The target was a PqqD family protein from Bacillaceae.

Target sequence: MAIKINKHIIFHEEKNESMLINFVDNYMIGLDQVSTLIWKELMKDRDEIEIINYLAEKYQEDKKLLYKDVKEFLNDLEQAGVIKK

Starting antibody Fv, with each chain numbered sequentially: VH: QVQLVQSGAEVKKPGASVKVSCRASGYTSTLYPISWVRQAPGQGLEWMGWILPPLGITDYSQKLQGRVTMTTDTSTNTVYMELRTLQSDDTAVYYCARHEPDPDVRVGVYYIKVWGQGTTVTVSS VL: DVVMTQSPLSLPVTLGQPASISCRSSQSLVDFFGHNRLNWFQQGPGQSPRRLIYKASSRDSGVPDRFSGSGSGTDFTLKISRVEAEDVGVYYCMQELRLPPTFGGGTKVEIK

Co-folded model of the target and the binder:
């Protein structure tokens, strides 16, 4: 099922870090380098598997490691109300 | 490793304005919010508002809405807090405080961590 | 606004003895990640505040391990296992869950 992003989220990136901002619910979440890469692919309406495959090929990364990172990231975003699965 | 350096003490008359600067040193540019917090003599801490450089996004305490303006100059890593229409009960030490993300997780919220040295503002008639 | 209530307001302590400071919030401080949005700051005489604890129980780097934070929801405690001369000052709890962020009234720790 497609991941739905909360429409009130604004994304801002600087260097290797980024921030998600929700002005309606008044919260800010910092993303590390890996989480920023995953978020950027999520913004392209890619599902979990598509994100893993794309990043693995583009960055020559281990799919097992990416699977873990993507799963953890999406779970954190769901707990924060940034996404719905 | 980041330090916040504030402008010097100020003495003002009622009705005037004061503009306090806060410059981040030791690290150039980040997405970390800066809060302003004041402390009247012999009293506790009161949050005034925050600014998110470099976006210039602000949120002010309801008590100070309309009297406070926070701005940024990203070229110098400096934020400013201006408080207008000063009264004697605005006499306080004014602190800037930098928020930093939770270091224990890769996706996390921000917490106040680093404080400036404080700027004493005295409003006397 | 979330009201933060500290006790005691004044805490005279003998050097080497433990100290305990209570902080209670008018609302739960648990965020959507399950973390308590509660900080502890120390302000020495004539100094700016210094963070000791974030997330109710996470000690900042460089903070001595005699400082510990505990609690969840609405009730929080800062403990100093053995008070040293440099520990004198005012201690503040602060919530960052709801705008505006709010501080406790402070607890003055002094050597008797």
């Amino acid at each position: 099922m497609a991941i739905k992003i909360n429409k009130h989220i604004i994304f801002h990136e600087e260097k290797n870090e980024s921030m998600l901002i929700n002005f309606v619910d008044n919260y800010m979440i910092g993303l590390d380098q890996v989480s920023t890469l995953i978020w950027k692919e999520l913004m392209k309406d890619r599902d979990e598997i598509e994100i893993i495959n794309y990043l693995a090929e583009k960055y020559q990364e281990d799919k097992k490691l990416l699977y873990k990172d993507v799963k953890e990231f999406l779970n954190d975003l769901e707990q924060a109300g940034v996404i719905k699965k | 490793q980041v330090q916040l350096v504030q402008s010097g003490a100020e003495v003002k008359k009622p009705g005037a304005s004061v503009k306090v600067s806060c410059r981040a040193s030791g690290y150039t540019s980040t997405l970390y919010p800066i809060s302003w917090v004041r402390q009247a003599p012999g009293q506790g801490l009161e949050w005034m508002g925050w600014i998110l450089p470099p976006l210039g996004i602000t949120d002010y305490s309801q008590k100070l809405q309309g009297r406070v303006t926070m701005t940024t100059d990203t070229s110098t890593n400096t934020v400013y807090m201006e408080l207008r229409t000063l009264q004697s009960d605005d006499t306080a030490v004014y602190y800037c405080a930098r928020h930093e993300p939770d270091p224990d997780v890769r996706v996390g919220v921000y917490y106040i961590k680093v404080w400036g040295q404080g700027t004493t503002v005295t409003v006397s008639s | 606004d979330v009201v933060m209530t500290q006790s005691p307001l004044s805490l005279p302590v003998t050097l080497g003895q433990p100290a305990s400071i209570s902080c209670r919030s008018s609302q739960s401080l648990v965020d959507f990640f399950g973390h308590n949005r509660l900080n502890w700051f120390q302000q020495g005489p004539g100094q700016s505040p210094r963070r000791l604890i974030y997330k109710a129980s996470s000690r900042d780097s460089g903070v001595p391990d005699r400082f510990s934070g505990s609690g969840s929801g609405t009730d929080f405690t800062l403990k100093i296992s053995r008070v040293e001369a440099e520990d004198v000052g005012v201690y503040y709890c602060m919530q960052e869950l709801r705008l505006p962020p709010t501080f406790g009234g402070g607890t003055k720790v002094e050597i008797k």

All structures and binding effects described here are computed predictions, and none were measured.

The first round combined heavy valine 107 to threonine, in CDR-H3, with light aspartate 31 to asparagine, in CDR-L1. The variant was predicted to engage the target far less strongly than the starting template. No reliable pose emerged. Heavy Val107 had rested against target Leu31, Phe73 and Asp76, while light Asp31 had no consistent contact. A hydroxyl may have suited that largely hydrophobic site poorly, but neither mutation was tested alone.

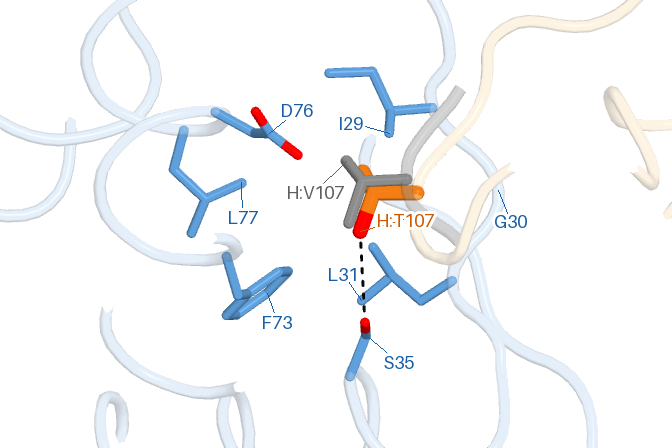
Heavy valine 107 to threonine near target Leu31, Phe73 and Asp76, with the old side chain gray, the new one orange and target residues blue. Here and below, any dashes link polar atoms that lie close in one sampled model; the text goes by what most predictions agree on, which may be fewer bonds.

Heavy isoleucine 57 to arginine, in CDR-H2, showed improved predicted binding and became the template. Isoleucine had touched only target Phe23. Arginine kept that contact and added a hydrogen bond to target Asn26, probably because its long stem could lie against the ring while its tip reached a polar partner.

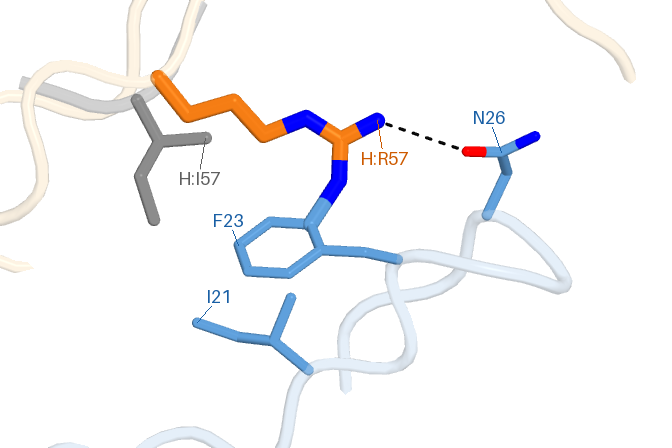
Heavy isoleucine 57 to arginine, with target Ile21, Phe23 and Asn26.

For light phenylalanine 32 to arginine, in CDR-L1, the prediction was a large loss of affinity. The ring had covered target Tyr27, Ile29, Gln79 and Ala80. Arginine kept Tyr27 and Ala80 and hydrogen bonded to the latter's backbone, but left Ile29 and Gln79. Heavy Arg106 also traded its salt bridge with target Asp32 for one with Glu72. The mostly nonpolar patch seemed to prefer a ring to a charge.

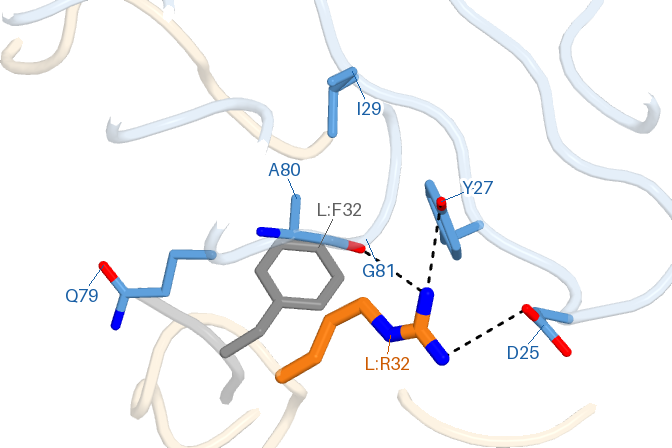
Light phenylalanine 32 to arginine, with target Tyr27, Ile29, Gln79 and Ala80.

With heavy leucine 55 to tyrosine, in CDR-H2, the antibody bound with about the same predicted strength, and the template stayed. Leucine had only grazed target His12, Ile21 and Phe23. Tyrosine settled against them and hydrogen bonded to His12, while heavy Pro54 lost its contact with that histidine. The closer fit brought no clear benefit.

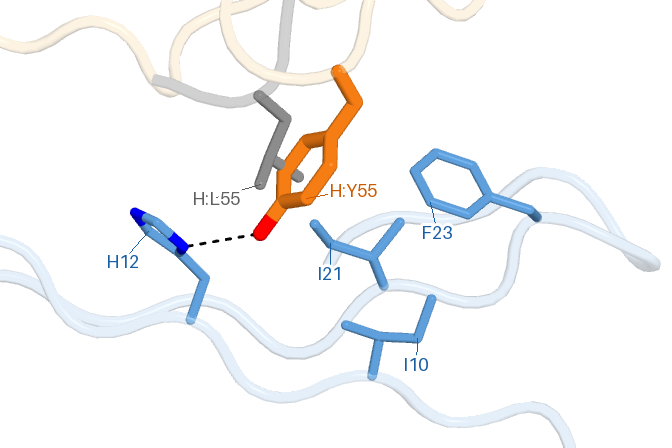
Heavy leucine 55 to tyrosine, with target His12, Ile21 and Phe23.

Heavy proline 103 to tyrosine, in CDR-H3, was modelled to bind better and was kept. Proline had made no lasting contact, whereas tyrosine lay against target Gly30 and Asp32. Heavy Val105 gained target Asp76, and heavy Arg106 gained Glu72 and Phe73 while giving up its backbone hydrogen bond and packing with Asp32. The ring probably helped by covering the flat surface at the glycine, though the loop's resettling may also have contributed.

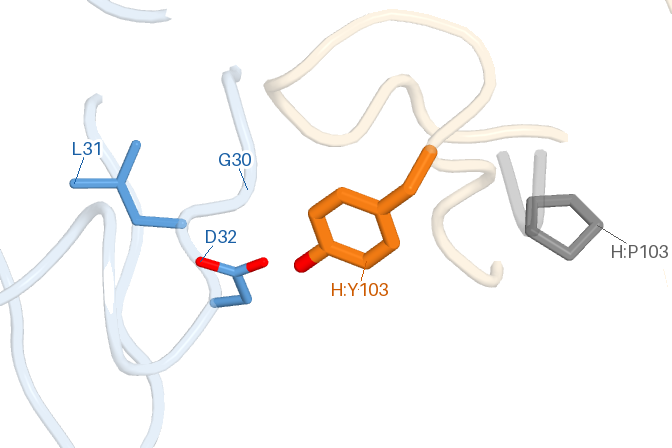
Heavy proline 103 to tyrosine, with target Gly30, Leu31 and Asp32 and the old binder laid onto the new pose.

The heavy threonine 30 to isoleucine variant, in CDR-H1, was expected to lose affinity and was set aside. Threonine had hydrogen bonded to target Glu14, and isoleucine found no stable contact. Removing the hydroxyl likely deprived that carboxylate of a partner.

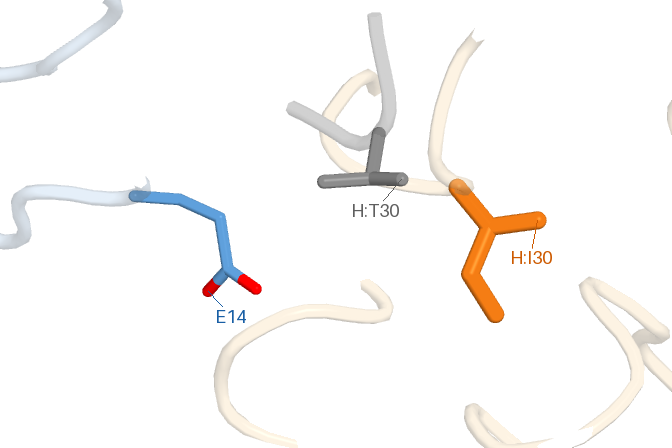
Heavy threonine 30 to isoleucine, with target Glu14.

The next round paired heavy arginine 57 to histidine with light leucine 99 to proline, in CDR-L3. This variant engaged the target about as strongly as the template in the model and was not adopted. Histidine lay against target Phe23 but lacked arginine's hydrogen bond to target Asn26. Proline touched Asn26, where leucine had no dependable contact in the template. These changes may have offset each other.

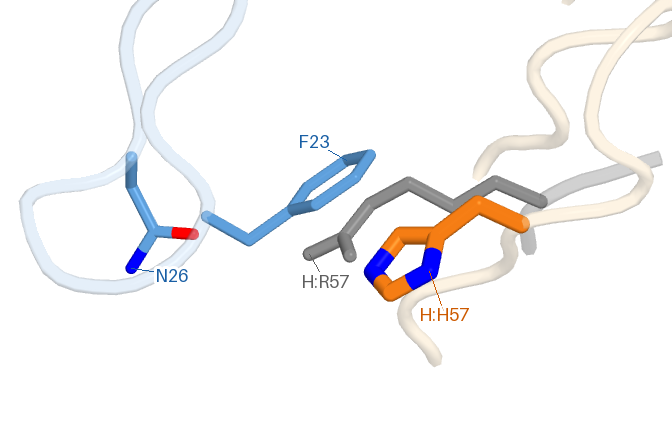
Heavy arginine 57 to histidine, with target Phe23 and Asn26.

Heavy proline 54 to leucine, in CDR-H2, showed reduced predicted binding. Both side chains touched target His12, so the local contact did not explain the result. Elsewhere, CDR-H1 gained hydrogen bonds to target Glu14, but heavy Arg57 lost target Asn26, and heavy Val105 and Arg106 lost contacts with target Asp76. Proline's rigidity may have helped position the loop.

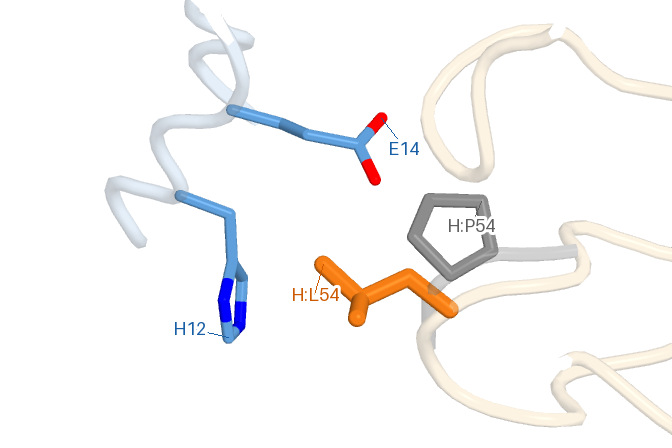
Heavy proline 54 to leucine, with target His12 and Glu14.

For heavy valine 107 to phenylalanine together with heavy tyrosine 110 to asparagine, both in CDR-H3, the computed outcome was a steep fall in affinity. The complex could not be placed with confidence. Valine had fitted among target Ile29, Phe73 and Asp76, and tyrosine had spanned target Met19, Met28, Ile29 and Gly30. Crowding at the first site, lost nonpolar cover at the second, or both could have been responsible.

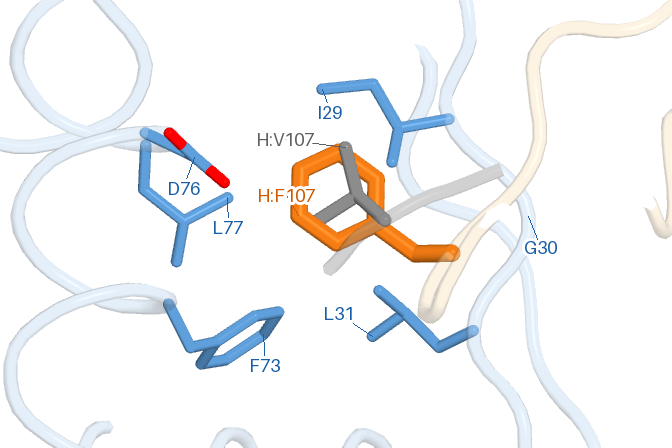
Heavy valine 107 to phenylalanine, with target Ile29, Leu31, Phe73 and Asp76.

Carrying heavy threonine 30 to asparagine, the antibody bound with essentially unchanged predicted strength, so threonine remained. Asparagine preserved the hydrogen bond to target Glu14 and added packing and a backbone hydrogen bond there. Set beside the isoleucine result, this suggested that a hydrogen bond donor mattered more than its exact shape.

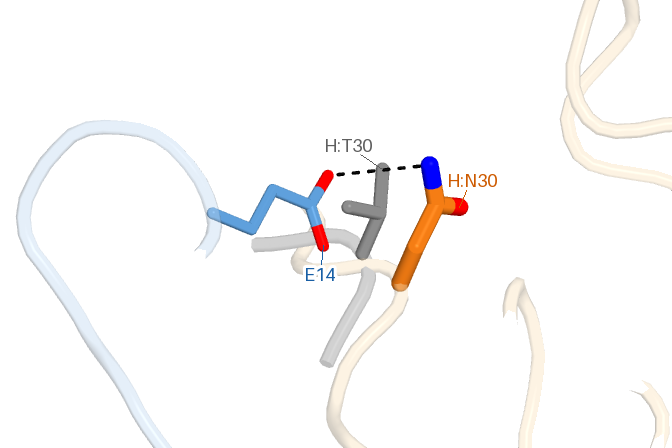
Heavy threonine 30 to asparagine, with target Glu14.

Heavy aspartate 102 to isoleucine and heavy valine 105 to isoleucine came together in CDR-H3. The pair was predicted to bind better and joined the template. Position 102 made no steady contact before or after, and position 105 stayed against target Asp76. Heavy Arg106 gained a hydrogen bond to target Ser35 and lost its salt bridge with Asp69, while light Phe33 gained contact with target Ala80. Removing a negative charge near an acidic surface may have helped, as may the larger side chain at 105, but the two were not separated.

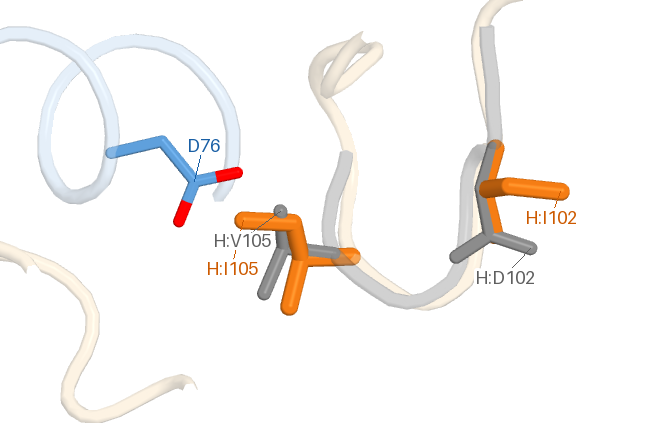
Heavy valine 105 to isoleucine and heavy aspartate 102 to isoleucine, with target Asp76.

With heavy serine 29 to phenylalanine and heavy tyrosine 32 to histidine, both in CDR-H1, affinity was expected to stay near the template's, and neither was carried forward. Both original residues had hydrogen bonded to target Glu17, and neither replacement held a contact. Heavy Leu52 and Leu55 picked up target Phe23. Either that compensated, or the bonds to Glu17 contributed little.

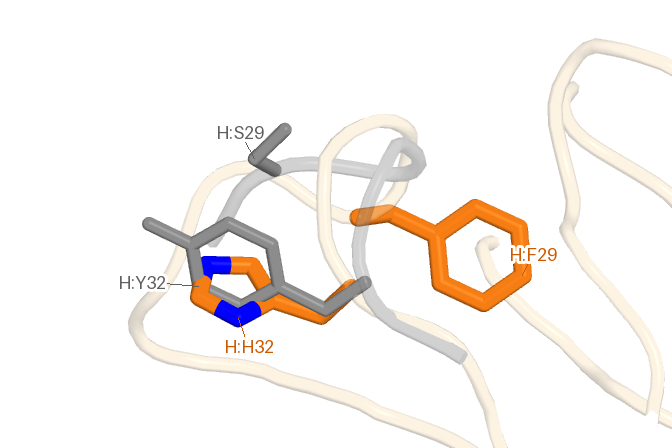
Heavy serine 29 to phenylalanine and heavy tyrosine 32 to histidine, with the old binder laid onto the new pose and no target residue close enough to draw.

The heavy tyrosine 103 to asparagine variant engaged the target far more weakly than the template in the prediction. Tyrosine had covered target Gly30, Leu31 and Asp32, while asparagine, like the original proline, made no sustained contact. The salt bridge from heavy Arg106 to target Asp32 disappeared, as did hydrogen bonds to target Glu17 and Asn26. This supported the idea that a large ring here steadied the wider interface.

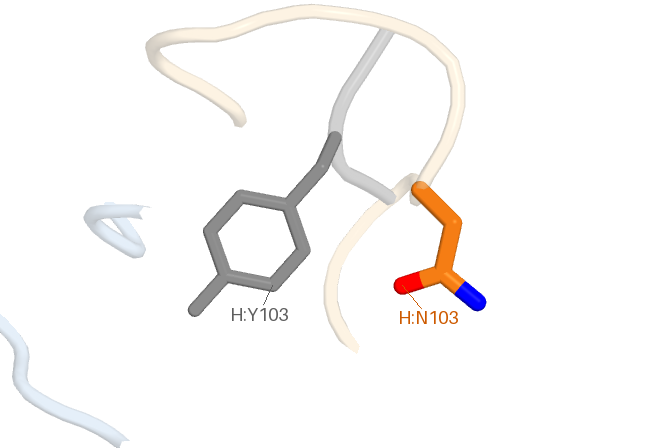
Heavy tyrosine 103 to asparagine, with the old binder laid onto the new pose and no target residue close enough to draw.

Heavy isoleucine 105 to phenylalanine with heavy arginine 106 to valine showed greatly reduced predicted binding. Phenylalanine still met target Asp76. Valine kept the packing on target Glu72 and Phe73 and the backbone hydrogen bond to Asp76, but could not replace arginine's salt bridge to Asp32 or hydrogen bond to Ser35. Losing a positive charge among acidic residues was a plausible cause, although the bulkier residue at 105 could have shared in it.

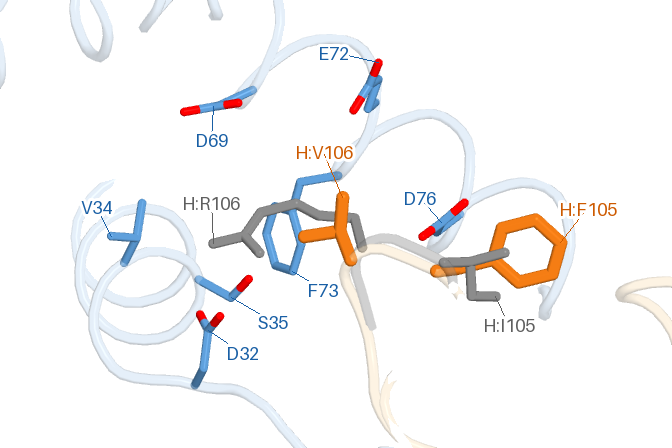
Heavy arginine 106 to valine and heavy isoleucine 105 to phenylalanine, with target Asp32, Ser35, Glu72, Phe73 and Asp76.

For heavy leucine 55 to glycine, the model gave no appreciable change in affinity, and leucine was retained. Its contact with target Ile21 vanished, while heavy Leu31 gained a backbone hydrogen bond to target Glu14. With tyrosine and glycine both tolerated, this side chain appeared to matter little.

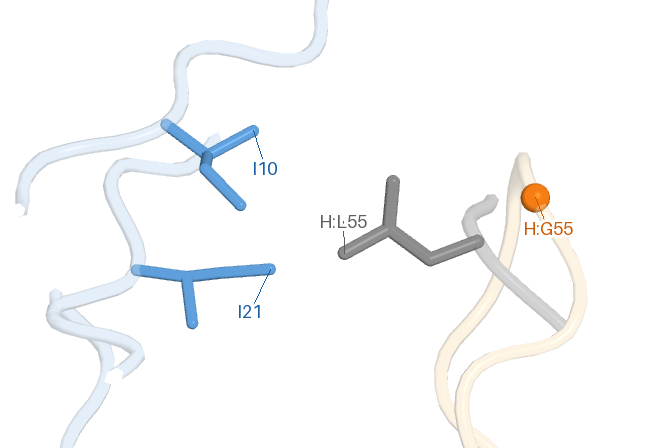
Heavy leucine 55 to glycine, with target Ile10 and Ile21.

The best design carried four heavy chain mutations: isoleucine 57 to arginine, aspartate 102 to isoleucine, proline 103 to tyrosine and valine 105 to isoleucine. It was predicted to bind far better than the starting antibody, with a confidently modelled interface.

Final sequence: VH: QVQLVQSGAEVKKPGASVKVSCRASGYTSTLYPISWVRQAPGQGLEWMGWILPPLGRTDYSQKLQGRVTMTTDTSTNTVYMELRTLQSDDTAVYYCARHEPIYDIRVGVYYIKVWGQGTTVTVSS VL: DVVMTQSPLSLPVTLGQPASISCRSSQSLVDFFGHNRLNWFQQGPGQSPRRLIYKASSRDSGVPDRFSGSGSGTDFTLKISRVEAEDVGVYYCMQELRLPPTFGGGTKVEIK

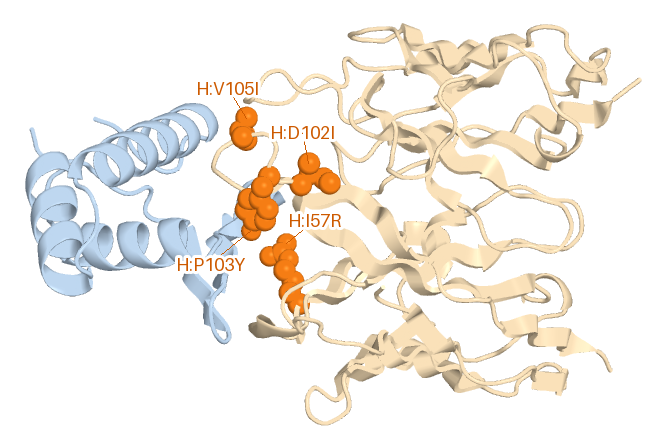
The final complex, with the target pale blue, the binder pale orange and side chains that differ from the start as orange spheres.

Overall, the predictions favored an interface built around CDR-H3, with heavy Gly108 pairing with the backbone of target Gly30. They favored an aromatic ring at heavy 103 over target Gly30 to Asp32, and another at light 32 against target Tyr27, Gln79 and Ala80. Evidence from paired mutations also pointed to arginine at heavy 106 by target Asp32, a compact hydrophobic residue at heavy 107 by target Phe73, tyrosine at heavy 110 over target Met19 and Met28, and isoleucines at heavy 102 and 105.

Around that core, the predictions favored a hydrogen bond donor at heavy 30 for target Glu14, proline at heavy 54, and arginine at heavy 57 reaching target Asn26. Heavy 55 was permissive, as were heavy 29 and 32 when changed together. The changes to avoid were those that swapped the core rings for polar or charged side chains, removed the charge at heavy 106, or made heavy 107 polar or bulky, since every variant containing one lost much of its predicted affinity.